# Fitting a helical minibinder to the loops of a YceI-like protein

A site built largely from loops, methionines and glycines poses an awkward chemical problem. Methionine offers a greasy but flexible surface, and glycine offers little beyond backbone, so a binder has few rigid features to hold. The target here was a bacterial lipid/polyisoprenoid-binding YceI-like domain-containing protein, and the binder was a helical miniprotein of 65 residues.

Target sequence: MTASTVQIPGYVVGTWDIDASHSTVGFSVRHMMVSKVRGYFREFSGEITTAEDPTQSRVDATINMDSIDTRQEQRDAHIKSADFFDVGNHTVMTFRSTAVKTDGADWTVEGELTLKGITKPVTLGLELNGFGPDAYGGTRAGFSAKTEISRKEFGVDIDMPMDGGGVVVGDKITVELEIEAVLRTA

Starting binder: GKRAFIRWMLRLMSEEQRRDFYRFLAVYKRVRRGGTERDRRIVKLGFEFMSPEEQRAVRFAAEVQ

A model of the two together, with the target as the first chain:
């Protein structure tokens, strides 16, 4: 009796490099008004190792904190300062997976996120967008991932409470990833 | 208009957001009268995260009072 395994069309065992030019690492945060601030990290790298059993796969990623871009230079400078991420002393954010799980249709990736020198467990909701040949003779994989984190849990706690309480910038950061990775040859 | 935008915005806010908006408005009005350095930093942070339309709404709301 062969144990059931999750079938992923085009799945290949191997080592993959995240293609930063075709990927996005995005986030958003609410504030006291109705709009959201959206931002992206423009520079990052990562390695995915796919295993014969897909749930034994892993990912390691590094994000350059200086590459944060919310499309406003003054805000970006403030976010990089000691008031928020203190990028001069904490130049990278890292993610190291610890488990990959599925119930057949829904996937999650558990791992350790290190941000501003503090490491916390984070769970990513994951969608597999597909595996297959690309236009350049290689093999590509696509993933979408989403999670929410608390900035305060990572020591990003610039709360200037107003009289009677309340905060200007929300605690919950929504993280959305669109990732393409290329199979490493050799 | 600005009154219509403020009314629309307030309808979309949660109760917590509305409370925080009015708290912020009070701080902003205090800064206009010579508030503390802390008050000025709160206003600066708030405006940094607002859209231009939201910034204009705050300034307008402070003027009609």
């Amino acid at each position: 009796m062969t144990a059931s395994t999750v079938q992923i069309p085009g799945y290949v065992v191997g080592t993959w490099d995240i293609d930063a030019s075709h990927s996005t690492v995005g986030f958003s945060v609410r504030h006291m008004m109705v709009s959201k601030v959206r931002g992206y990290f423009r520079e990052f790298s990562g390695e995915i190792t796919t295993a014969e059993d897909p749930t034994q796969s892993r990912v390691d990623a590094t994000i350059n904190m200086d590459s944060i871009d919310t499309r406003q230079e003054q805000r970006d400078a403030h976010i990089k300062s000691a008031d928020f991420f203190d990028v001069g002393n904490h130049t990278v954010m890292t993610f190291r997976s610890t488990a990959v799980k599925t119930d057949g249709a829904d996937w999650t990736v558990e791992g350790e996120l290190t941000l501003k020198g503090i490491t916390k467990p984070v769970t990513l909701g994951l969608e597999l967008n597909g595996f297959g040949p690309d236009a350049y003779g290689g093999t590509r994989a696509g993933f979408s991932a989403k999670t929410e984190i608390s900035r305060k849990e990572f020591g990003v706690d610039i709360d200037m409470p107003m009289d009677g309480g309340g905060v200007v910038v929300g605690d919950k950061i929504t993280v959305e990833l669109e990732i393409e990775a290329v199979l490493r040859t050799a | 208009g600005k009154r219509a935008f403020i009314r629309w915005m307030l309808r979309l806010m949660s109760e917590e957001q509305r409370r925080d908006f009015y708290r912020f408005l009070a701080v902003y009005k205090r800064v206009r009268r010579g508030g503390t350095e802390r008050d000025r930093r709160i206003v600066k942070l708030g405006f940094e995260f607002m859209s231009p339309e939201e910034q204009r709404a705050v300034r307008f709301a402070a003027e009609v009072q």

Every structure and outcome below was computed, not measured, and reflects how a predictive model judged each variant's interface.

The site comprised a target loop running from H31 to S35, a second loop region from I158 to V169, and a helix bearing Q74, R75, H78 and I79, with V29, V37 and F84 nearby. Each trial was built on, and compared with, the best design up to that point, called the reference. Substitutions always refer to the binder.

## Trial 1: E48L/M50Y

Binder E48, in helix 3, lay against target H78 and hydrogen-bonded to it, while its backbone bonded to target R75. Binder M50, in the following loop, touched target M33.

The pair was predicted to weaken binding, and the starting design remained the reference. The variant could not be placed on the target with confidence, so there were no reliable new contacts to show which substitution was responsible.

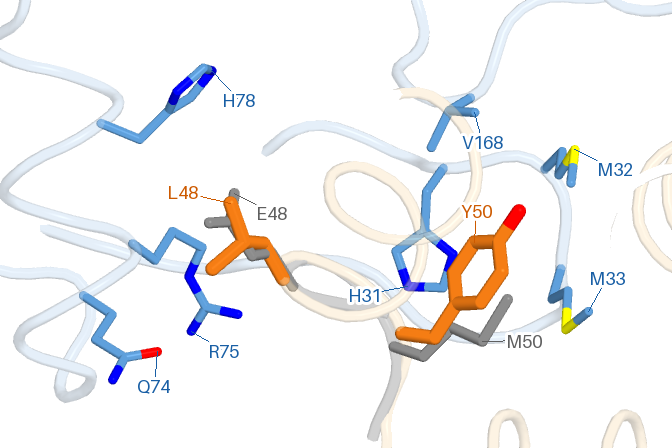
E48L/M50Y near target H31, M33, R75 and H78, with old side chains in gray, new ones in orange and target residues in blue. Here and below, any dashes link polar atoms that lie close in one sampled model; the discussion ignores those that don't recur across predictions.

## Trial 2: F21P/E48W/F49V

Binder F21, in helix 2, rested on target M33, and E48 met target R75 and H78. Binder F49 sat among target H31, V37, R75, I79, F84 and V169, with a backbone hydrogen bond to H31.

This variant ranked far worse and was dropped. Its binding mode was uncertain, but proline tends to disrupt helices, and valine would probably leave much of the space around position 49 empty.

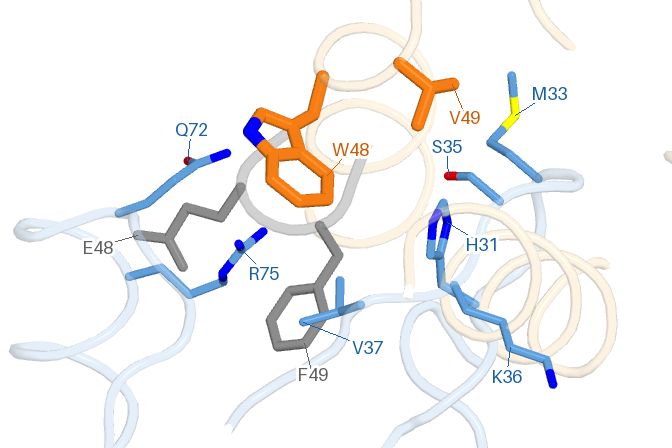
F49V and E48W, with the variant laid onto the earlier design's pose, near target H31, V37, Q72 and R75.

## Trial 3: D20E/R23K/E48Q

In helix 2, binder D20 touched target M162. Binder R23 lay along target M162, G164 and G165 and hydrogen-bonded to the G164 backbone. E48 again started with its contacts to target R75 and H78.

The set was predicted to be strongly deleterious, leaving the reference unchanged. No dependable complex emerged, and the cost of these chemically conservative substitutions remained unexplained.

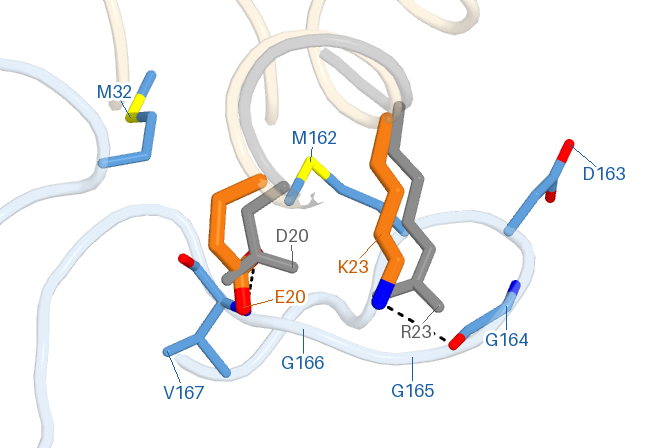
R23K and D20E beside target M162, D163, G164 and G165.

## Trial 4: R3E/F49W/M50F

Binder R3, in helix 1, had no steady contact with the target. F49 occupied the pocket lined by target H31, V37, R75, I79, F84 and V169, while M50 reached only target M33.

Predicted binding strengthened greatly, and all three substitutions entered the new reference. W49 kept the phenylalanine's contacts and also reached target V29. F50 spread across target H31, M32, M33 and V168, bridging the two loops, while E3 stayed clear of the interface. Elsewhere, binder W8 and M9 lost their contacts, L12 met target V34, and I42 and L45 gained target M162 and M160, respectively. The larger aromatic surfaces probably filled the site more completely, although the trial did not separate their contributions.

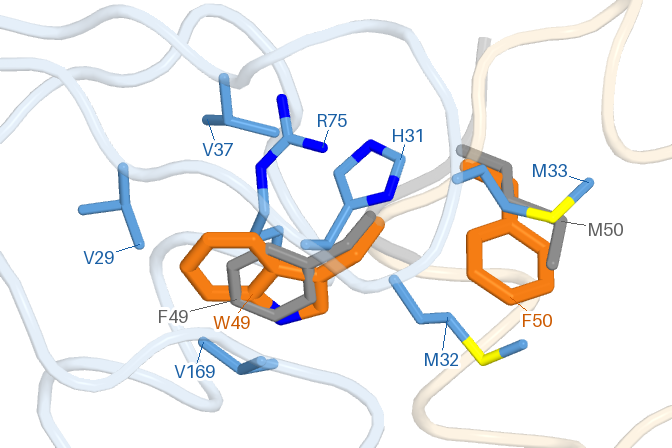
F49W and M50F among target V29, H31, M32, M33, V37 and V169.

## Trial 5: R23A/G46Y/W49F

Binder R23 lay against the target's M162, G164 and G165, and binder G46, in helix 3, only grazed target V168. W49 filled the pocket that included target V29.

The variant ranked far below the reference and was discarded. Its placement was unreliable. A tyrosine may have been too large for the space beside position 46, and returning to F49 may have given up pocket packing, but neither was tested alone.

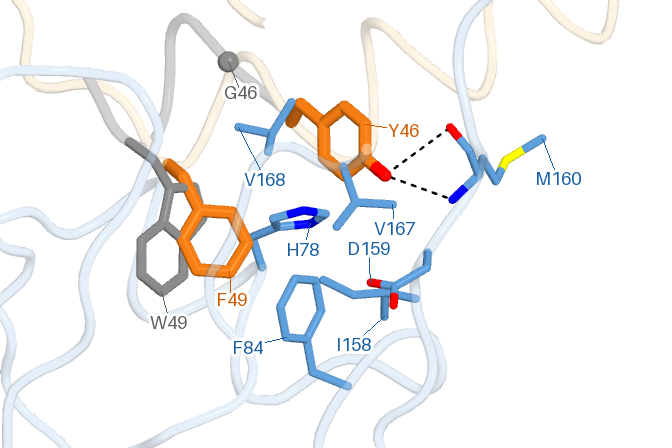
W49F and G46Y near target H78, F84, I158, M160 and V168.

## Trial 6: D20N/F50M

In this reference, binder D20 touched target M32, and F50 covered target H31, M32, M33 and V168.

A large loss of binding was predicted, so the reference stood. N20 contacted target M162 instead of M32, and M50 retained only target M33. Helix 1 contacts also shifted, with binder M9 returning to target M33 and V34. Losing the ring that bridged the loops was a plausible cause, even with W49 still present, though D20N may have contributed.

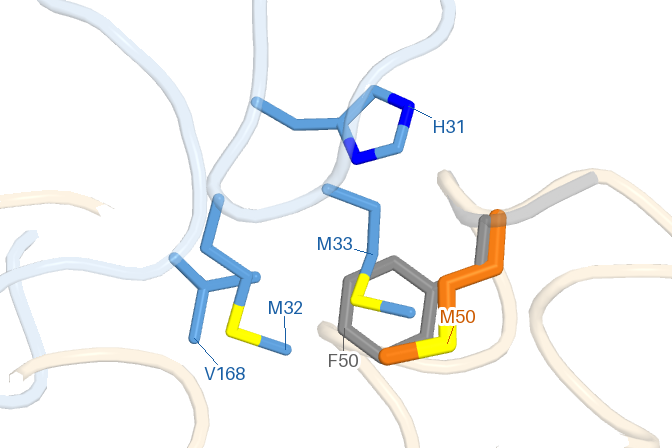
F50M beside target H31, M32, M33 and V168.

## Trial 7: R23E/L45F/F50N

Binder R23 bonded to the backbone of target G164. Binder L45, in helix 3, nestled against target M160, V168 and V169, and F50 spanned the two loops.

These substitutions were predicted to be highly deleterious and were not kept. E23 bonded to the backbone of target G164 and G166, and F45 added contacts with target H78 and F84. N50, however, exchanged all of the ring's packing for a hydrogen bond to target H31, and binder E54 lost its bonds to the backbone of target V34 and S35. The new contacts apparently could not make up for a poorer hold on the H31 loop.

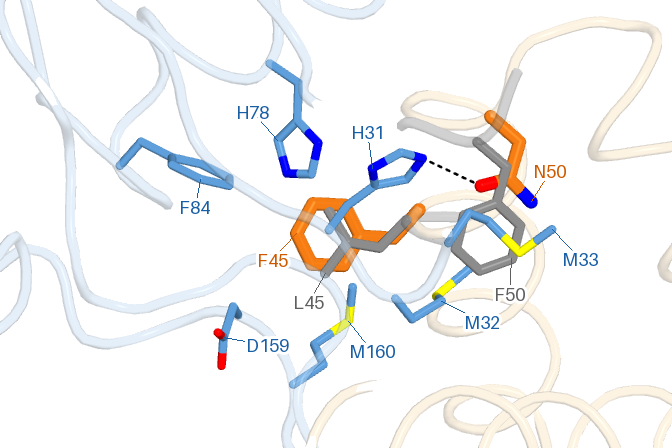
L45F and F50N near target H31, M33, H78, F84 and M160.

## Trial 8: R19K/E48L

Binder R19, in helix 2, made no lasting target contact. E48 still hydrogen-bonded to target H78 and, through its backbone, to target R75.

The pair ranked better and became the reference. K19 had no steady partner either. L48 gave up the H78 hydrogen bond but lay against both target Q74 and H78, keeping the backbone bond to R75. Binder L45 gained target I158, and M13 gained target V34. Leucine may have suited this helical surface because it covered it without burying a charge. E48L had also appeared in trial 1, suggesting that the loss there came from M50Y or the different background.

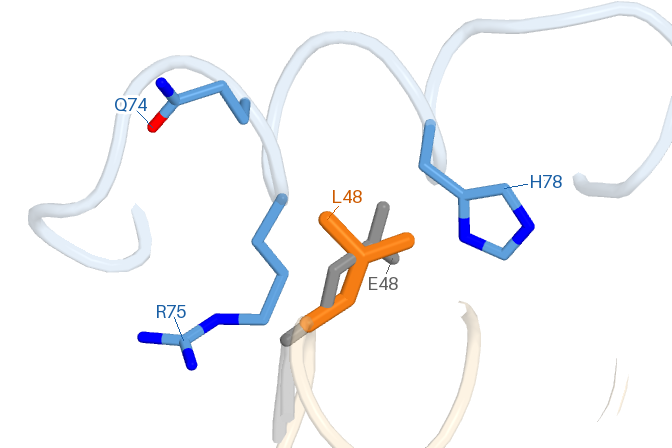
E48L against target Q74, R75 and H78.

## Trial 9: Y22F/Q55K/A57L

Binder Y22, in helix 2, and Q55 and A57, in helix 4, all lacked steady contacts with the target.

The combination was predicted to be neutral, and the reference was retained. F22 and K55 stayed out of the interface, and L57 merely brushed target M33. Binder E54 gained a hydrogen bond to target H31, while L12 lost target V34. These peripheral positions seemed to have little influence.

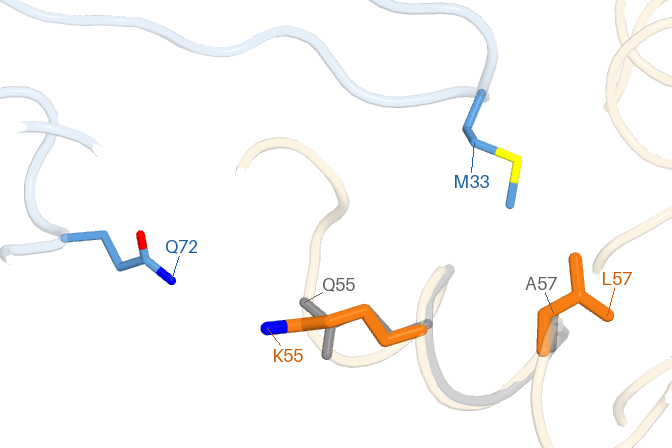
A57L and Q55K, shown with target M33 and Q72.

## Trial 10: L12I/R41E/L48F

Binder L12, in helix 1, touched target V34, and R41, in helix 3, lay on target M160. L48 covered target Q74 and H78.

The variant ranked much worse and was set aside. Each new residue kept its predecessor's partners, so those contacts did not explain the drop. Elsewhere, binder L45 lost target I158 and M160, and D20 lost target M32. The charge reversal or the bulkier ring may have shifted how the binder sat.

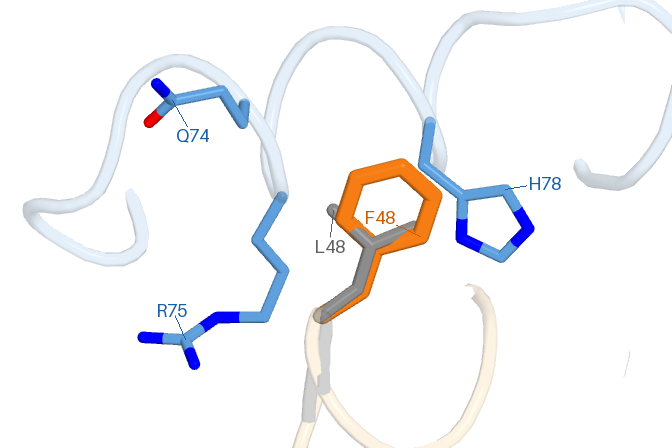
L48F beside target Q74, R75 and H78.

## Trial 11: L12G/R38I/L48Y

Binder R38, in helix 3, rested on target M160 and P161 and hydrogen-bonded to the P161 backbone. L12 touched target V34, and L48 met target Q74, R75 and H78.

Binding was predicted to weaken sharply, and the reference held. G12 and I38 had no steady target contacts. Y48 still covered Q74 and H78 but lost the backbone bond to R75. Isoleucine could supply neither arginine's reach nor its side-chain hydrogen bond, which probably mattered, and glycine may also have loosened helix 1.

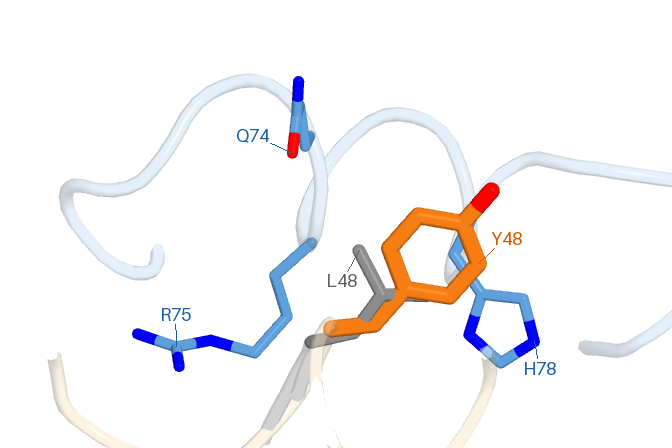
L48Y next to target Q74, R75 and H78.

## Trial 12: L12Q/R23A/A57L

Binder L12 contacted target V34, R23 ran along target M162, G164 and G165 with its bond to the G164 backbone, and A57 had no steady partner.

The set was predicted to be beneficial and was carried forward as the reference. Q12 only grazed target V34, L57 only grazed target M33, and A23 kept just target M162. Binder V27 also lost M162, and the salt bridge from binder R30 to target D163 disappeared. The contacts therefore did not explain the gain, although alanine's preference for helices may have helped. The arginine was evidently dispensable here, which cast suspicion on the other substitutions in trial 5.

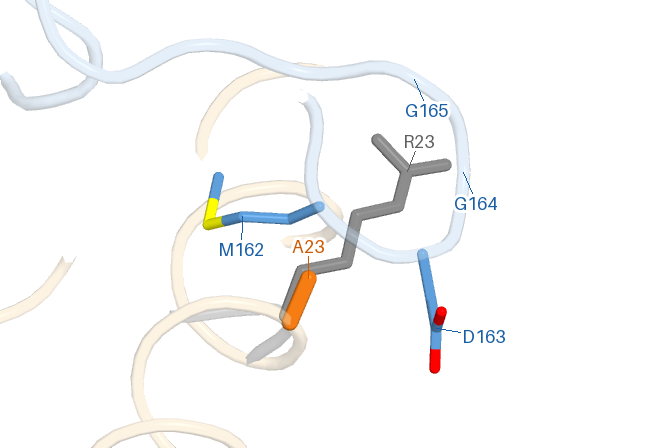
R23A beside target M162, D163, G164 and G165.

## Trial 13: K19H/E54N/V58I

Binder K19 by now touched target G164. In helix 4, E54 lay on target M33 and hydrogen-bonded to the backbone of V34 and S35 and to the S35 side chain, while V58 made only glancing contact with M33.

This variant fell far down the ranking and was not adopted. H19 barely reached target G164, and I58 had no steady contact. N54 only skimmed target H31, V34 and S35. The shorter, neutral asparagine could not reproduce the carboxylate's hydrogen bonds, the likeliest source of the loss.

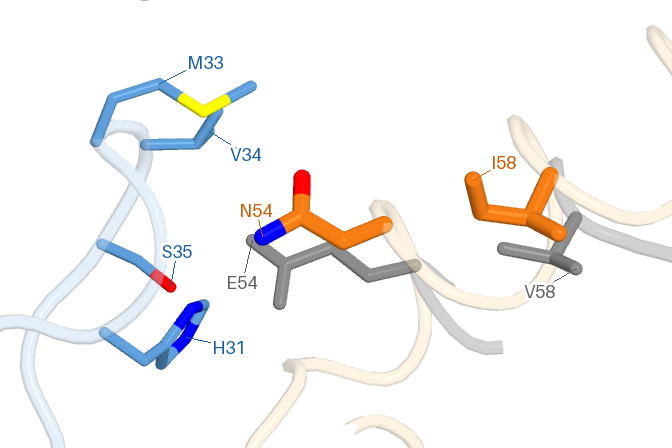
E54N and V58I near target H31, M33, V34 and S35.

## Trial 14: F24I/R41I/F50Y

Binder F24, in helix 2, sat against target M32, M162 and V168. R41 lay on target M160, and F50 covered target H31, M32, M33 and V168.

The predicted effect was severely deleterious, and the reference stayed in place. No trustworthy binding mode was found. Isoleucine at 24 may have spanned the loops poorly. Tyrosine at 50 had now appeared twice in variants that could not be placed, hinting that its hydroxyl was unwelcome.

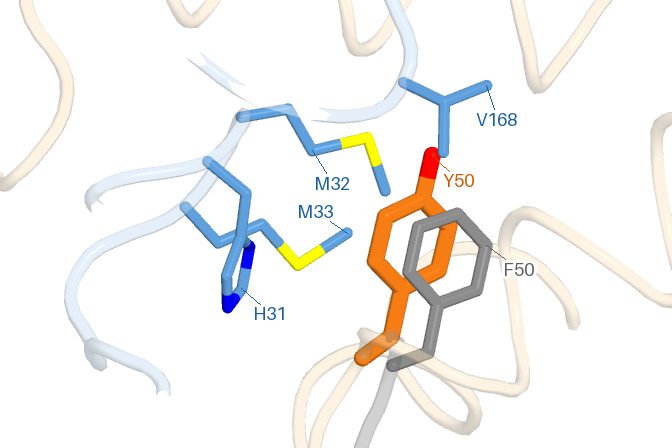
F50Y beside target H31, M32, M33 and V168.

## Trial 15: D20L/A23K/L45H

Binder D20 touched target M32, and A23 touched target M162. L45 sat within the nonpolar cluster of target I158, M160, V168 and V169.

The variant ranked far worse, so the reference was kept. L20 added target G166, K23 bonded to the backbone of target G164 and G165, and the salt bridge from binder R30 to target D163 returned, though binder I42 lost target M162. H45 kept leucine's neighbors, but placing a polar ring among them probably cost more than the added bonds repaid.

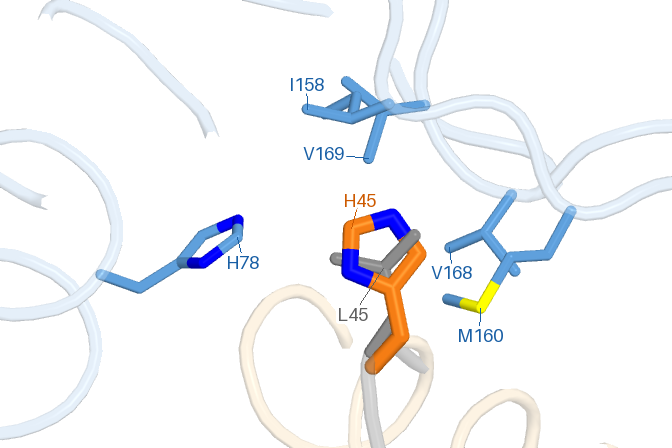
L45H among target I158, M160, V168 and V169, with H78 nearby.

## The final design

The best design came from trial 12 and carried R3E/L12Q/R19K/R23A/E48L/F49W/M50F/A57L. It ranked far better than the start, and its interface was predicted with confidence.

Final binder: GKEAFIRWMLRQMSEEQRKDFYAFLAVYKRVRRGGTERDRRIVKLGFLWFSPEEQRLVRFAAEVQ

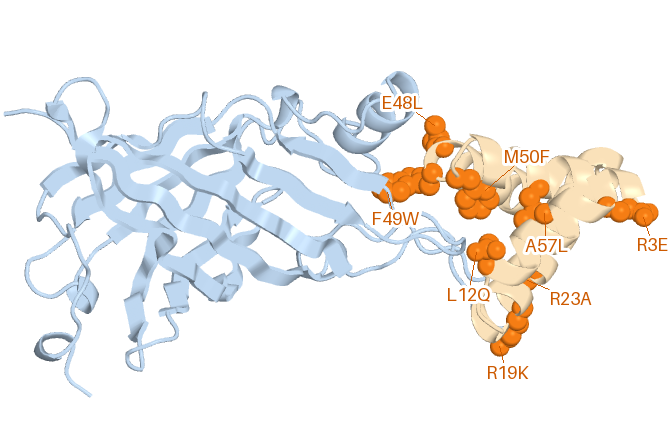
The whole final complex, with the target in pale blue, the binder in pale orange and side chains that differ from the start as orange spheres.

## What this target wants from a binder

The predictions favored a nonpolar center at the end of binder helix 3. Tryptophan at 49 filled the pocket around target V29, V37, I79 and F84, and phenylalanine at 50 bridged the H31 loop and target V168. Leucine suited position 45, against target I158, M160 and V169, and position 48, against target Q74 and H78. Binder F21, F24, R41 and I42 added packing on the target's methionines.

The favored designs also kept long polar side chains bonded to exposed loop backbone: binder E54 to target V34 and S35, R38 to target P161, and Q17 to target M33. Alanine sufficed at 23, and extra bonds to the target's glycines did not guarantee a better rank.

Because substitutions always came in groups, the cautions are inferences. The predictions argued against smaller residues at 49, methionine or polar groups at 50, rings at 45 and 48, and shortening R38 or E54. They also gave no support to replacing D20 or R41, adding bulk at 46, or putting proline into helix 2.